# Fitting a nanobody to a Streptomyces DUF4259 protein

The surface this nanobody covers is a mostly helical patch on a DUF4259 domain-containing protein from Streptomyces. Two neighbouring phenylalanines lie beside a stretch of small residues, with arginines and a histidine nearby.

Target sequence: MRSSSRGRVHSPSLTTTPTTRETAMLSTAEILRRTAGAISFFGLHTGEQFAASDSDALDVCAAIYLVAESGMLPAEFKTDENVSLAIIGASAPAMAAIRTLSGSLITPAPYTEIAPGLEIPDYIEHVSHWATTKHMFADRPPAVSEVIGALHRAAQAADALTALPRQTERSAA

Starting nanobody: QLQLVESGGGLVQAGGSMRLSCAASRNIEDDPVGWHRQAPGKQRELVAKILFDFTDYADSVKGRFTISRDNTKNTVYLQMNSLKVEDTAVYYCAAGDGYNPFEYWGQGTQVTVSS

Every structure here is computed, and every binding outcome is inferred from those models, not measured. Residues are numbered sequentially along each chain, without an antibody numbering scheme.

At the start, the binder's CDR1 lies near target Arg21 and Arg34, CDR2 covers the area around Phe41, and CDR3 reaches Ser40 and His152. Each mutant is made from, and compared with, the best design so far, called the incumbent.

1. In the L51Y mutant, predicted recognition of the target is poorer. Leu51, in CDR2, rests against target Ala38 and Phe41. Tyrosine keeps both, adds Gly37 and hydrogen-bonds to the backbone of Arg34. However, the binder shifts and its Phe52 leaves target Ser70 and Gly71, which may offset those gains. The starting design stays.

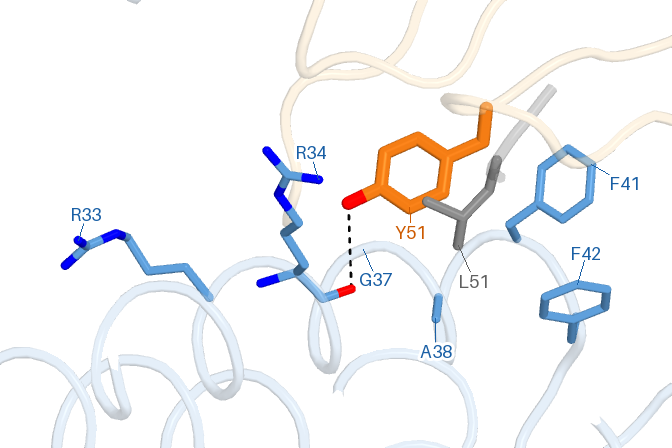
L51Y near target Arg34, Ala38 and Phe41, with the old side chain gray, the new one orange and target residues blue. In every panel, a dashed line is a polar contact in that particular model; some don't hold up in repeat predictions, and the text doesn't count them.

2. The G98M change seems to hurt modelled binding. Gly98, in CDR3, makes a backbone hydrogen bond to target His152. Methionine trades this for one to Ser40 and lies against Ala36, Gly37, Ile148 and His152. The binder moves, suggesting that the long side chain is awkward to accommodate, and the change is dropped.

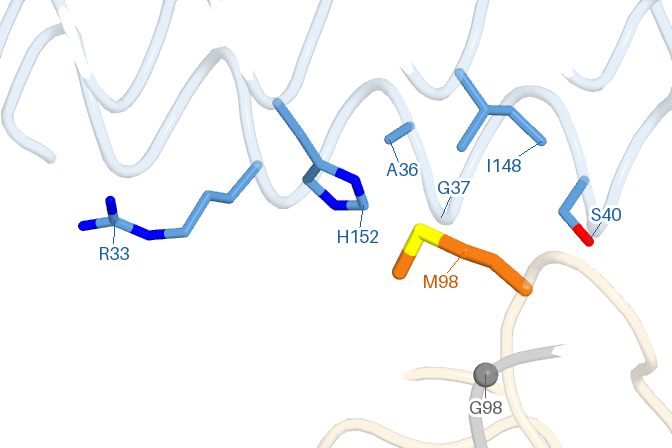
G98M near target Ser40, Ile148 and His152, with the old binder laid onto the new pose.

3. Status of L51I: predicted affinity diminished versus the incumbent. Isoleucine keeps target Phe41 but exchanges Ala38 for Gly37, and a shift again takes binder Phe52 away from target Ser70 and Gly71. The two side chains are similarly hydrophobic, so shape is the likelier cause. Leucine stays.

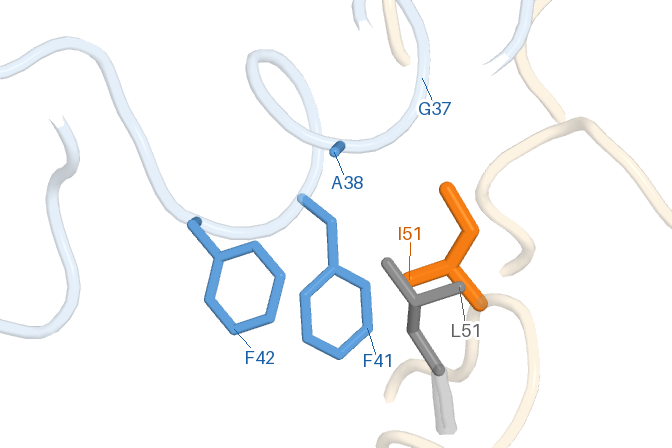
L51I beside target Gly37, Ala38 and Phe41.

4. In the F52G mutant, recognition is predicted to be far poorer. Phe52, in CDR2, lies against target Leu66, Ser70 and Gly71; with glycine there, the binder cannot be placed reliably. Removing the ring probably costs nonpolar contact and loosens the loop as well. The incumbent stands.

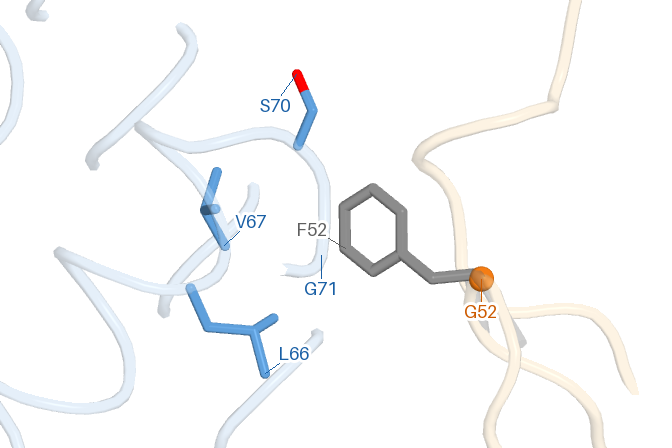
F52G laid onto the earlier design's pose, near target Leu66, Ser70 and Gly71.

5. The N27Y change seems to do nothing for predicted binding. Asn27, in CDR1, has no consistent contact with the target, and tyrosine only grazes its Thr20 and Arg21. The ring presumably buries too little surface to matter, and it is not kept.

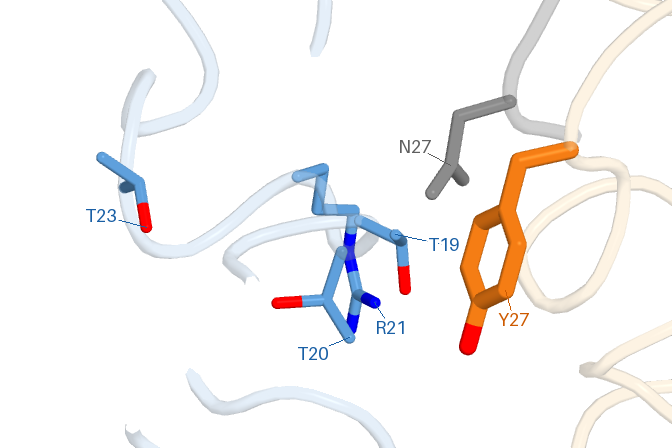
N27Y near target Thr20 and Arg21.

6. Status of G98L: expected affinity sharply diminished versus the incumbent. Where glycine bonds through its backbone to target His152, the leucine mutant has no dependable binding position. A bulky, branched side chain may crowd this part of CDR3, though there are no contacts to confirm that. Glycine stays.

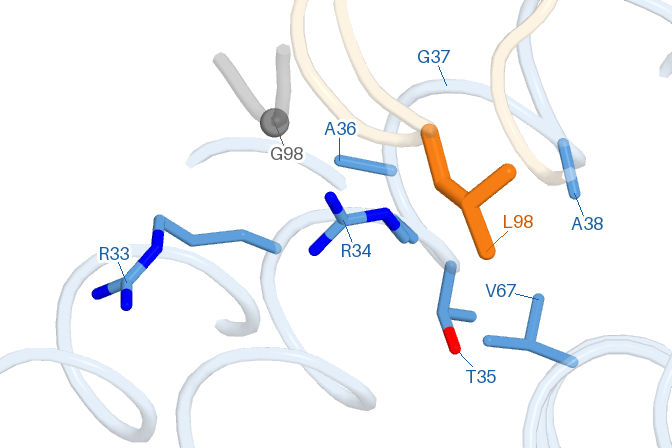
G98L laid onto the earlier design's pose, near target Arg33, Ala36 and Gly37.

7. In the P32E mutant, modelled recognition is intact. Pro32, in CDR1, touches target Gly37, whereas glutamate leans on Phe41. As the binder resettles, its Phe52 gains target Arg34 and loses Leu66. These exchanges appear to cancel, and the change is not carried forward.

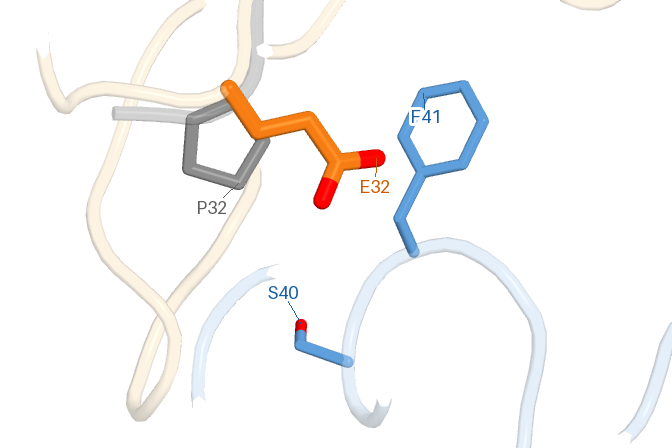
P32E near target Ser40 and Phe41, with the old binder laid onto the new pose.

8. The D56I change seems to help predicted binding. The binder's Asp56, in CDR2, has no stable partner on the target. Isoleucine reaches target Phe41, Phe42 and the target's own Asp56. A nonpolar side chain plausibly suits those rings, and it may also remove repulsion between two aspartates. The binder shifts, so that its Leu51 trades target Ala38 for Gly37, its Phe52 meets target Arg34, and its Arg26 moves away from that like charge. This mutant becomes the incumbent.

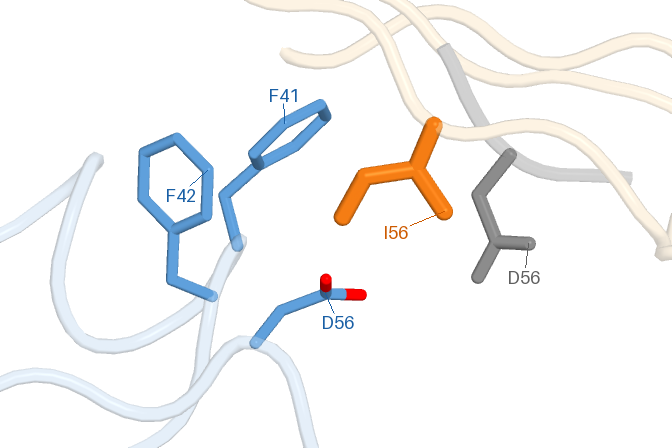
D56I beside target Phe41, Phe42 and Asp56.

9. Status of L51Y, now alongside Ile56: predicted affinity improved over the incumbent. Leucine here touches only target Gly37 and Phe41. Tyrosine keeps those, adds Arg34 and Ala38, and hydrogen-bonds to the Arg34 backbone. In the starting design, the same change moves the binder and costs contacts elsewhere; here it does neither. Ile56 may therefore set up a position that suits the larger ring. Tyr51 is carried forward with it.

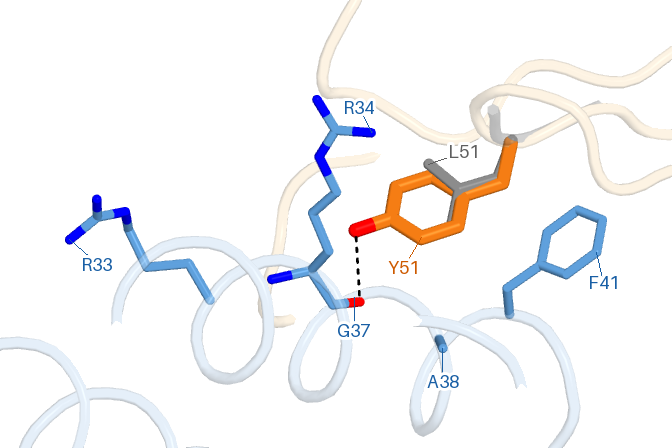
L51Y beside target Arg34, Gly37, Ala38 and Phe41.

10. In the N100Q mutant, computed recognition is about the same. Asn100, in CDR3, merely brushes target Ser40, and so does glutamine, although the binder shifts. The longer amide finds no new partner, and asparagine stays.

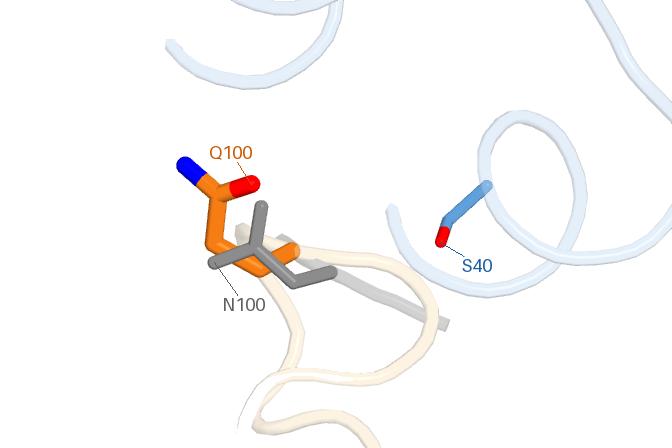
N100Q near target Ser40.

11. The G98A change seems to help modelled binding. In the incumbent, Gly98 only skims target Ala36, Gly37, Ile148 and His152. Alanine settles against Ile148 and makes a backbone hydrogen bond to Ser40, while binder Tyr99 gains contact with target Ser145. A methyl group probably fills a small gap and steadies the loop without the bulk of methionine or leucine. Ala98 joins the incumbent.

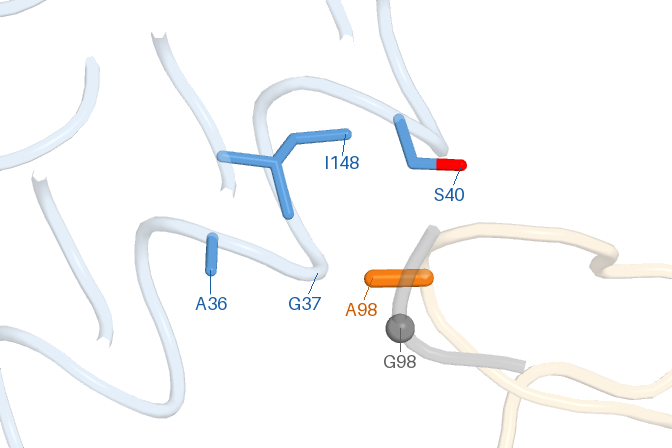
G98A among target Ala36, Gly37, Ser40 and Ile148.

12. Status of A98Y: predicted affinity diminished versus the incumbent. Tyrosine preserves alanine's contacts with target Ser40 and Ile148, reaches Gly37 and hydrogen-bonds to His152. Binder Tyr99, however, loses its own contact with His152. The new ring apparently competes with its neighbour, so alanine stays.

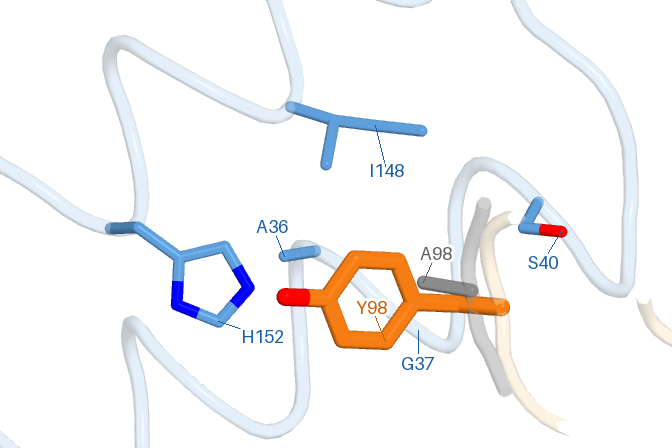
A98Y near target Ser40, Ile148 and His152.

13. In the E29Y mutant, predicted recognition is intact. Glu29, in CDR1, forms a salt bridge with target Arg21, while tyrosine makes only glancing contact with Arg34. The bridge seems to contribute little, as is common when water competes for the charges. The incumbent is unchanged.

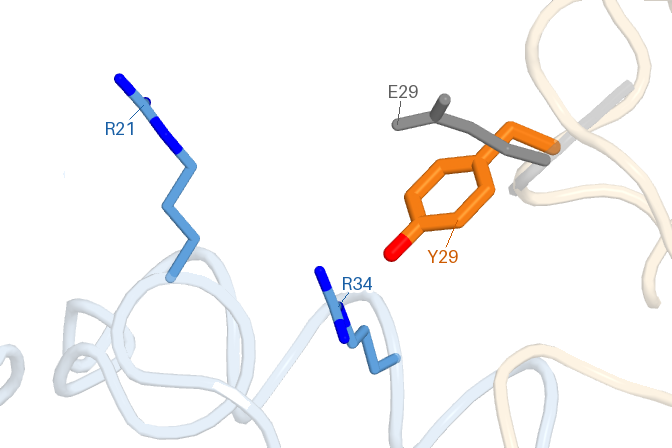
E29Y near target Arg21 and Arg34.

14. The I56T change seems to hurt computed binding. Threonine still meets target Phe41 and Phe42, but it loses isoleucine's contact with target Asp56, and the binder moves. Being smaller and more polar, it probably covers the rings less well. Isoleucine stays.

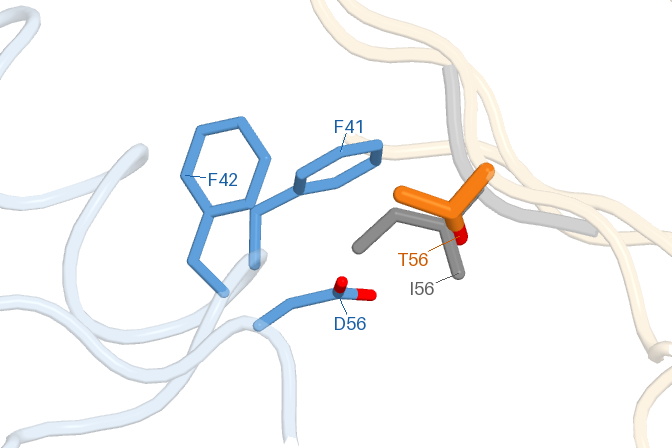
I56T beside target Phe41, Phe42 and Asp56.

15. Status of F54W: predicted affinity retained from the incumbent. Phe54, in CDR2, sits among target Phe41, Phe42, Leu66 and Val67, and tryptophan has the same partners. Binder Ala98 also picks up target Ala36, without evident benefit. This hydrophobic patch appears to accept either ring, and phenylalanine is kept.

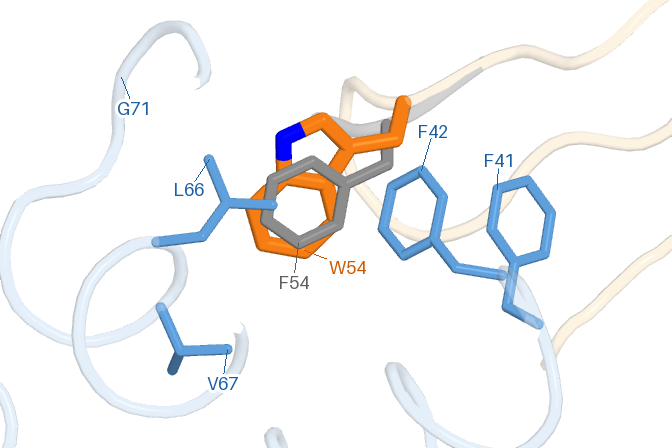
F54W among target Phe41, Phe42, Leu66 and Val67.

The best design overall is L51Y+D56I+G98A. It is predicted to bind far better than the starting nanobody, and its interface is modelled with confidence.

Final nanobody: QLQLVESGGGLVQAGGSMRLSCAASRNIEDDPVGWHRQAPGKQRELVAKIYFDFTIYADSVKGRFTISRDNTKNTVYLQMNSLKVEDTAVYYCAAGDAYNPFEYWGQGTQVTVSS

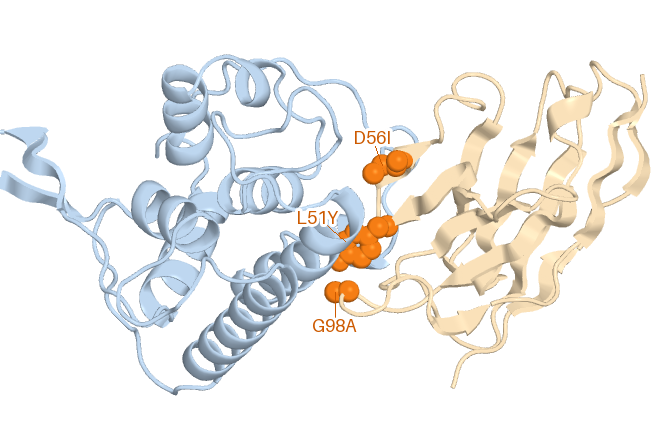
The final complex, with the target pale blue, the binder pale orange and the side chains of L51Y+D56I+G98A as orange spheres.

Against this target, the predictions favor a CDR2 that covers target Phe41 and Phe42 with nonpolar side chains. That means isoleucine over aspartate or threonine at binder position 56, with either phenylalanine or tryptophan at 54. Once Ile56 is present, tyrosine is preferred at 51, where it bonds to the backbone of target Arg34. Binder Phe52 rests on that same arginine, and binder Lys49, which is never varied, bonds to the backbone of target Phe41.

In CDR3, the models favor alanine at 98, which reaches target Ile148 while leaving binder Tyr99 against target Ser145, Ile148 and His152. They disfavor methionine, tyrosine and especially leucine at 98 and, in the starting design, isoleucine at 51 and especially glycine at 52. The changes tried at binder positions 27, 29, 32 and 100 make little difference. The predicted gains come from nonpolar cover for the target's phenylalanines and a small side chain beside its Ile148.